The target is formamidopyrimidine-DNA glycosylase.

Target sequence: PEMPEVETVRRTLTPLVKGKTIAKINIWYPKIIVNDPAEFVKKLTNKRILKIDRYGKYLLFRFNDDLTMVSHLRMEGKYHLVSPDTPKGKHEHVEFIFTDGTALRYDDVRKFGRMHLVETGTERKTTGIRHLGPEPNTAEFNLKYFVDALSQKKKNIKNTLLDQTIVCGLGNIYVDEVLWKSKIHPLSSAKAIPADKVKNLYQNINHTIAIATKERGTTVHTYLDANGEIGGYQKMLQVYGHAGEECSSCGTILEKIKVNGRGTTFCPHCQVLYK

Starting minibinder sequence: MSLREVLEEVSRENPRLEFVALERIRLKRSGDYFGSFIVTLEDGKKVNLYVNVNVRRSRLEMFGPDGLVLTEEELRRIPKELREAIEEYLRENR

Predicted starting complex, target first:
Amino acid sequence: PEMPEVETVRRTLTPLVKGKTIAKINIWYPKIIVNDPAEFVKKLTNKRILKIDRYGKYLLFRFNDDLTMVSHLRMEGKYHLVSPDTPKGKHEHVEFIFTDGTALRYDDVRKFGRMHLVETGTERKTTGIRHLGPEPNTAEFNLKYFVDALSQKKKNIKNTLLDQTIVCGLGNIYVDEVLWKSKIHPLSSAKAIPADKVKNLYQNINHTIAIATKERGTTVHTYLDANGEIGGYQKMLQVYGHAGEECSSCGTILEKIKVNGRGTTFCPHCQVLYK
Amino acid sequence: MSLREVLEEVSRENPRLEFVALERIRLKRSGDYFGSFIVTLEDGKKVNLYVNVNVRRSRLEMFGPDGLVLTEEELRRIPKELREAIEEYLRENR
Repeated sequence: PEMPEVETVRRTLTPLVKGKTIAKINIWYPKIIVNDPAEFVKKLTNKRILKIDRYGKYLLFRFNDDLTMVSHLRMEGKYHLVSPDTPKGKHEHVEFIFTDGTALRYDDVRKFGRMHLVETGTERKTTGIRHLGPEPNTAEFNLKYFVDALSQKKKNIKNTLLDQTIVCGLGNIYVDEVLWKSKIHPLSSAKAIPADKVKNLYQNINHTIAIATKERGTTVHTYLDANGEIGGYQKMLQVYGHAGEECSSCGTILEKIKVNGRGTTFCPHCQVLYK
Repeated sequence: MSLREVLEEVSRENPRLEFVALERIRLKRSGDYFGSFIVTLEDGKKVNLYVNVNVRRSRLEMFGPDGLVLTEEELRRIPKELREAIEEYLRENR
């Protein structure tokens, strides 16, 4: 999940759990929990979910008594509501049983997701959120900021955009898509990109994230929202997953390379290398 | 006159609108386009505005940076010439 998918999880999960009080917590795979698992259970038992917030790719479950659970899904993490009588699935790792007789389960095939309980308001000091750059489509992510941020970066533009300290919320899918829209080769040196092309990239980041969020994100493989439904943006992908197919703009066959170990799809004709 | 040309002209004729991009869904016959604008509000503040235009279904949705369709109150703050131009395009291309 990238930012559009995490936001869709937030929106679909909120009506399923808002206002519910935790009666019991089962932790089947303790490494999901950053805190001491016993302390996590002790602090959250009898707490009510007030709302779910999001920053970047992080979900923030807000509880009464100034507690927040910071949840990162990583690649495969999912939440879903069940009856607690439902047998435990192989990849279900944490269960929150509510006083109303429903349960929220976290499943994760890869076991890379994490839950970190903190005091509300401290998450930017005590969790991975502390290093995040601004989100697309916010006042803090403005063109001047972005131009200045890229002008100092020697590394390639794909890795620069994947760096959550520069702009948060983009991952492999949307970085490939915005670079194609901007006609920028993924190996371009970030600081070598001309200012007018940086402006275009900035606009395409905002454009793509807003539309992907409207379309409830992208499902290529396993992403599902909290109701078990796939995203809608996959039908709009121009390059990601389309290596060997024709570029929709010029007809050139799309290529796939590795950029710092990540599969990267681009059009060799449309996307210009800036060094 | 294409949809892109309509949007370019509305933007050229309205200093409160800056046309940024128009994107067609990869499946060309779906009739869906997504467009983006920067809008200058009455107080001088600039905001991002997004549109989804479906030519085949004669549908227009306007939505904000959060992906949520604008309320009627929010629509009143957007230069009406944009919606009117798109709706006219849709009527002529039914």

All structures here are computed models, and every effect on binding is a prediction drawn from them, not a measurement.

The first mutant has alanine in place of Glu23, a residue on the binder's first strand that forms a salt bridge with target Lys181 and a hydrogen bond to target His207. Predicted affinity decreases sharply. The model cannot place this binder reliably, so its contacts are unknown, but a methyl group can supply neither polar interaction.

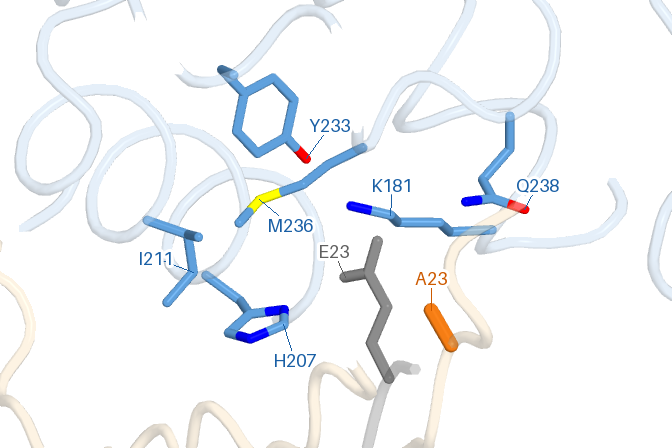
Alanine (orange) in place of Glu23 (gray), with target residues in blue, including Lys181 and His207. Each close-up shows one of several predicted models, with close polar atoms joined by dashes; the text goes by what most predictions agree on, which may be fewer bonds.

With asparagine in place of Glu23, the same links to target Lys181 and His207 are at stake. The mutant ranks lower than its parent, the best design so far, which is still the starting sequence. Asn23 keeps the hydrogen bond but lacks the salt bridge, suggesting that a shorter, neutral side chain does only part of glutamate's job.

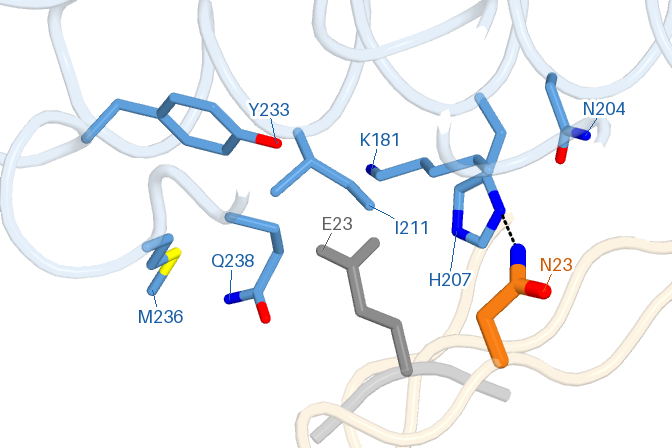
Asparagine in place of Glu23, with target Lys181, Asn204 and His207.

Glycine in place of Phe34 alters a second-strand position that rests against target Ile211 and Met236. This design comes out behind in the prediction, with no dependable bound arrangement. Removing the ring probably uncovers a hydrophobic patch, and glycine may also loosen the strand.

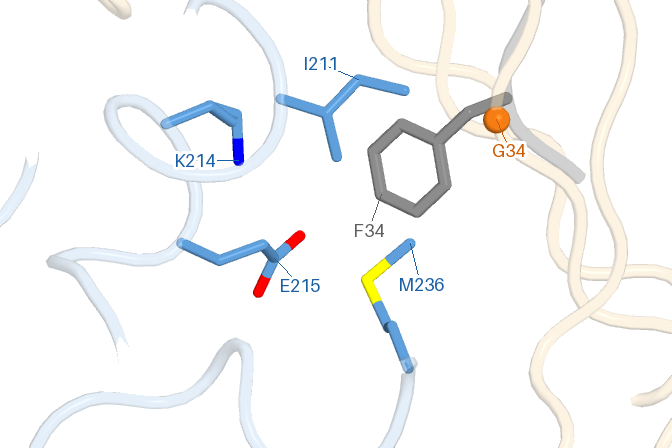
Glycine in place of Phe34, with target Ile211 and Met236.

On the fourth strand, histidine in place of Phe63 changes a ring that lies against target Ala210, Ile211 and Lys214. The mutant ranks far lower. Its position on the target is uncertain, but a smaller, polar ring is plausibly a poor partner for two nonpolar side chains and the hydrocarbon stem of a lysine.

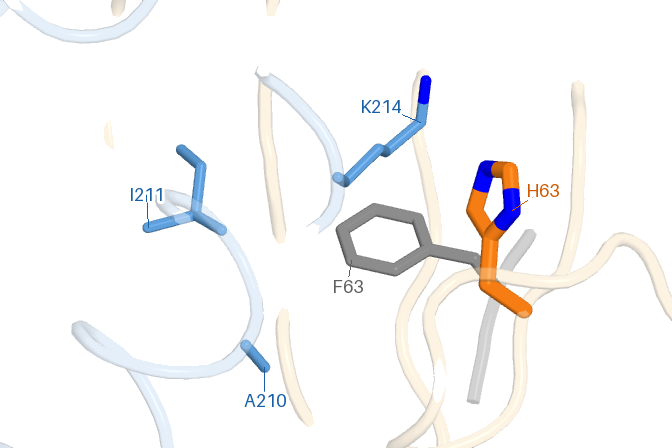
Histidine in place of Phe63, with target Ala210, Ile211 and Lys214.

Histidine in place of Asn52 changes a third-strand residue that only grazes target Lys214. Predicted affinity increases greatly, and this mutant becomes the parent. His52 both hydrogen-bonds to that lysine and packs against it, while binder Arg26 loses its packing with target His242. The ring seems to offer a hydrogen-bonding group with more reach and surface than asparagine has.

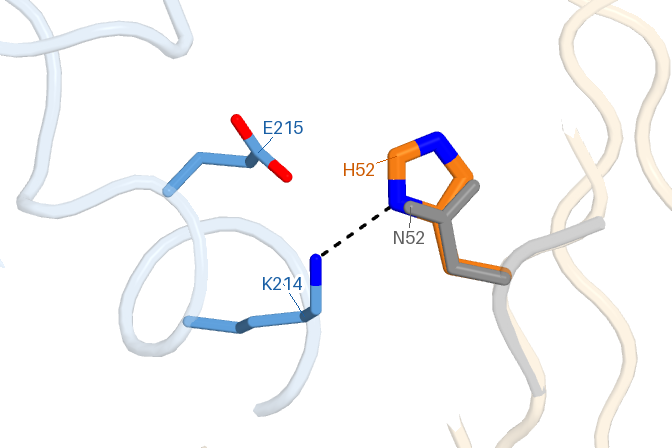
Histidine in place of Asn52, with target Lys214 and Glu215.

The next edit puts glutamate in place of Asp32, a second-strand residue with no consistent target contact. The mutant comes out ahead in the prediction, and the edit is carried forward. Glu32 forms a salt bridge with target Lys235, probably because the extra methylene brings the charge within range. Elsewhere, binder Arg26 gains a hydrogen bond to the backbone of target Gln238, packing with target His242 and a salt bridge with target Glu245, which may contribute. Binder Phe63 loses contact with target Ala210.

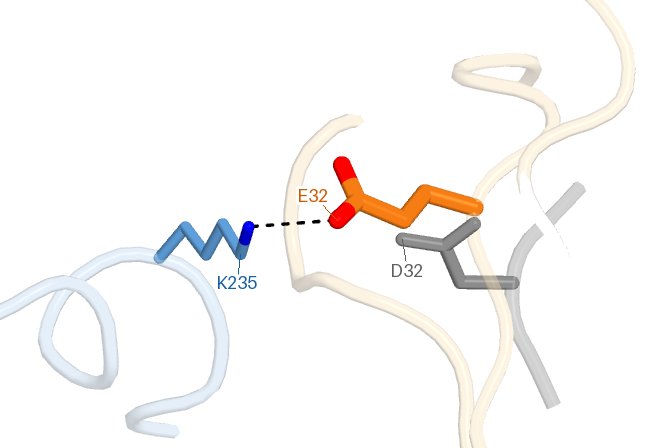
Glutamate in place of Asp32, with target Lys235.

Glutamate in place of Leu68 introduces a charge at a loop position that leans on target Arg11. Predicted affinity decreases steeply. Glu68 does form a salt bridge with the arginine, and binder Glu23 gains contacts with target Tyr233 and Met236, but the leucine's packing is gone. The ion pair apparently cannot repay that loss and the cost of stripping water from a carboxylate.

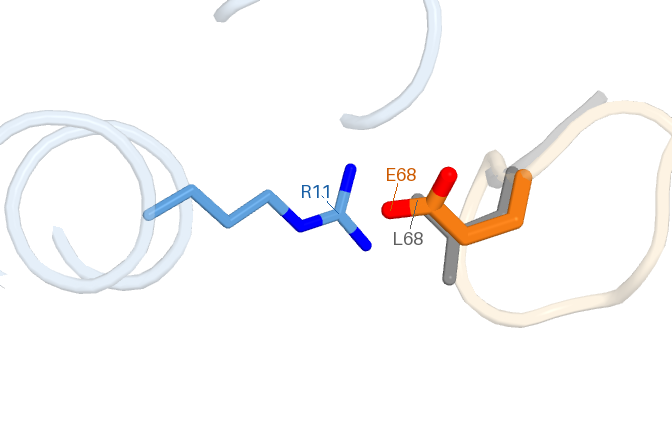
Glutamate in place of Leu68, with target Arg11.

In the same loop, asparagine in place of Asp66 changes a residue whose backbone hydrogen-bonds to target Arg11. This mutant ranks lower. The backbone bond persists, so the contacts do not explain the result, though a longer-range attraction between aspartate and arginine may have been lost.

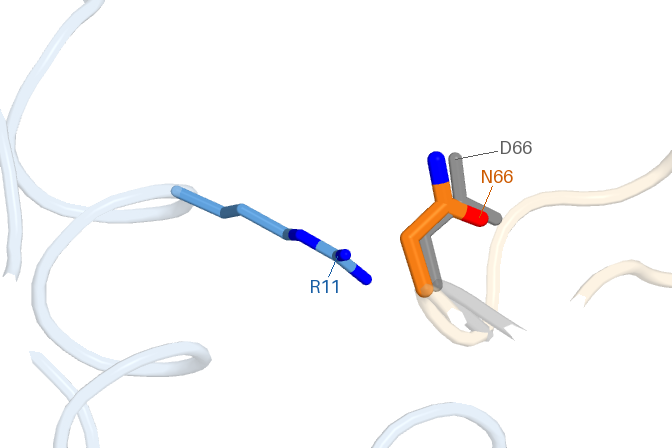
Asparagine in place of Asp66, with target Arg11.

Glutamine in place of Glu61 neutralizes a fourth-strand residue that lies along target Lys214 and forms a salt bridge with it. The design comes out behind the parent in the prediction. Gln61 makes only a hydrogen bond to the lysine. Since the two side chains are similar in size, charge is the likely difference.

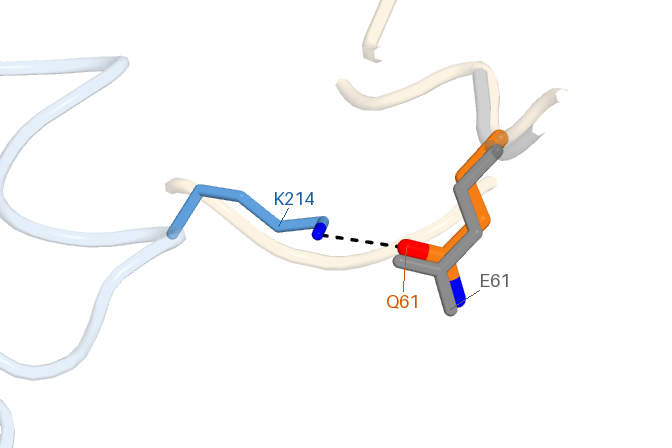
Glutamine in place of Glu61, with target Lys214.

Alanine in place of Ile25 shortens a loop side chain that sits against target Lys235 and Met236. Predicted affinity increases, making this mutant the new parent. Ala25 merely brushes those residues and target Gln238, while binder Tyr50 gains a hydrogen bond to target His207. Reduced local contact does not itself explain the gain; perhaps removing a branched side chain lets the rest of the binder settle more comfortably.

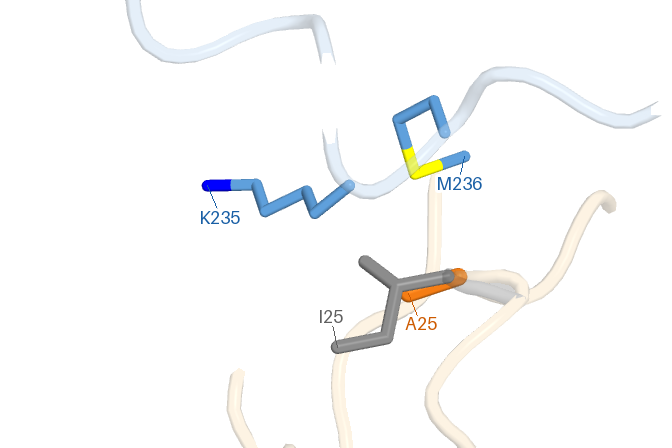
Alanine in place of Ile25, with target Lys235 and Met236.

Methionine in place of Phe63 exchanges the ring, which now contacts target Ile211 and Lys214, for a flexible hydrophobic chain. The mutant comes out far behind in the prediction. Met63 holds only the lysine contact, and binder Tyr50 loses its hydrogen bond to target His207. New contacts from binder Val20 to target Gln203 and from binder Glu23 to target His207 do not compensate. Together with the histidine result, this suggests that the site needs a side chain both broad and nonpolar.

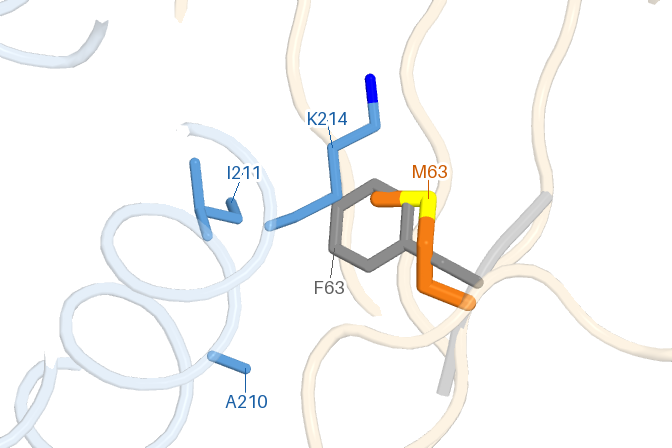
Methionine in place of Phe63, with target Ala210, Ile211 and Lys214.

Asparagine in place of Asp66 recurs in the parent carrying Ala25, where the aspartate's backbone still bonds to target Arg11. Again predicted affinity decreases, and again that bond survives. Binder Val20, Ala21 and Glu23 gain contacts, but binder Tyr50 loses its hold on target His207, and binder His52 its hydrogen bond to target Lys214. A similar outcome in two backgrounds points to a role for the negative charge.

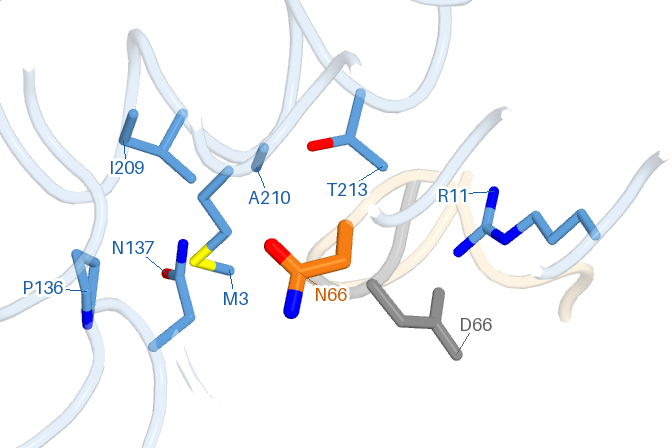
Asparagine in place of Asp66, with target residues including Arg11, Asn137 and Thr213.

Isoleucine in place of Gly67 adds a side chain where the loop skims target Arg11, Ala210, Thr213 and Lys214. The mutant ranks much lower. Ile67 packs against all of these but the alanine, and binder Val20, Ala21 and Glu23 gain contacts. However, binder Tyr50 disengages from target His207, and binder Arg26 loses packing with target Gln238. The bulk may shift the binder, or the loop may need a backbone shape that glycine adopts more easily.

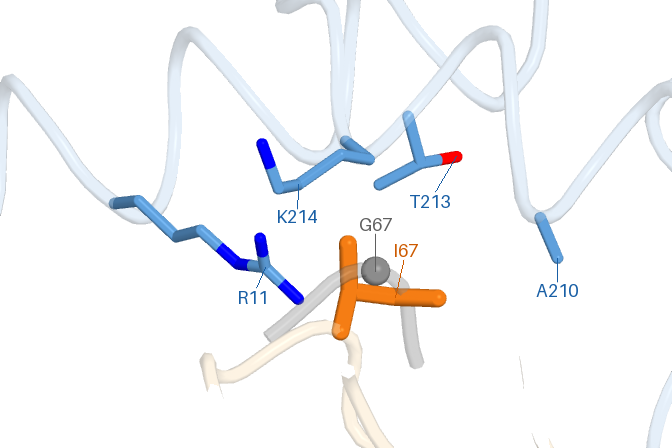
Isoleucine in place of Gly67, with target Arg11, Ala210, Thr213 and Lys214.

Lysine in place of Leu68 puts a positive charge on the side chain that rests against target Arg11. Predicted affinity is essentially unchanged, and the parent is retained. Lys68 keeps the packing, although it lies near the like charge of target Arg10. Its long hydrocarbon stem probably stands in for leucine in a way that glutamate cannot.

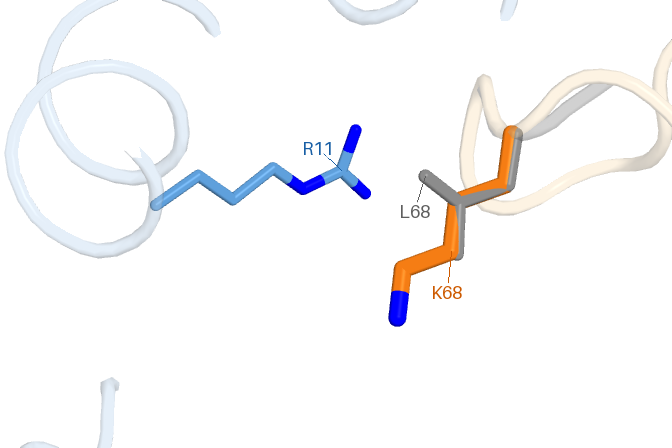
Lysine in place of Leu68, with target Arg11.

Phenylalanine in place of His52 changes a ring that, in this parent, hydrogen-bonds to target Lys214 and Glu215. The mutant ranks lower. Phe52 finds no lasting contact with the target. Among other shifts, binder Tyr50 loses its hydrogen bond to target His207 while binder Glu23 gains one. Taken with the original asparagine, this implies that histidine succeeds by combining reach with polarity.

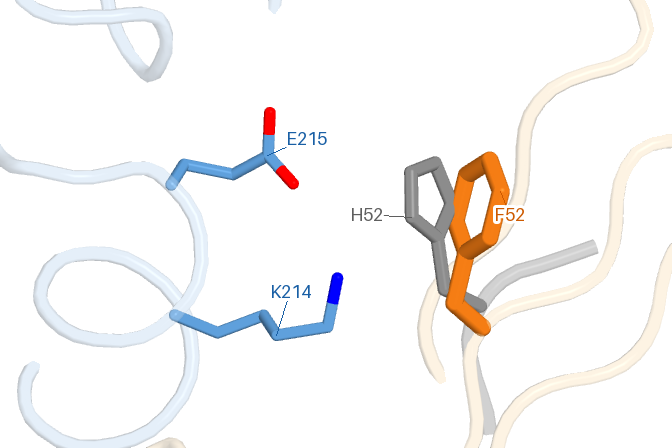
Phenylalanine in place of His52, with target Lys214 and Glu215.

The best design overall has alanine in place of Ile25, glutamate in place of Asp32 and histidine in place of Asn52. It ranks far higher than the starting design, and its interface is modelled with confidence.

Final sequence: MSLREVLEEVSRENPRLEFVALERARLKRSGEYFGSFIVTLEDGKKVNLYVHVNVRRSRLEMFGPDGLVLTEEELRRIPKELREAIEEYLRENR

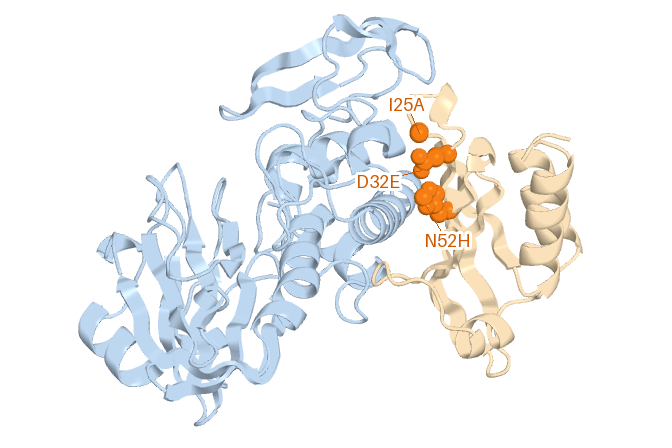
The final complex, with the target in pale blue, the binder in pale orange and the side chains that differ from the start as orange spheres.

The predictions favor a binder whose strands lay aromatic side chains across the target's helical surface. Binder Phe34 covers target Ile211 and Met236, binder Tyr50 covers target His207, Ala210 and Ile211, and binder Phe63 covers target Ile211 and Lys214. Around this core they favor glutamates, with binder Glu23, Glu32 and Glu61 pairing with target Lys181, Lys235 and Lys214, respectively. A polar ring at binder position 52 reaches target Lys214 and Glu215. Binder Arg26 links to target Gln238, His242 and Glu245, although its importance, like that of Tyr50, is inferred from contacts alone.

In the binder's loops, the predictions prefer a small residue at 25, aspartate at 66, glycine at 67 and enough hydrocarbon at 68 to lie against target Arg11. They disfavor neutralizing the interface acids, giving up the core phenylalanine rings, making position 52 nonpolar, crowding position 67 and trading the packing at 68 for a salt bridge.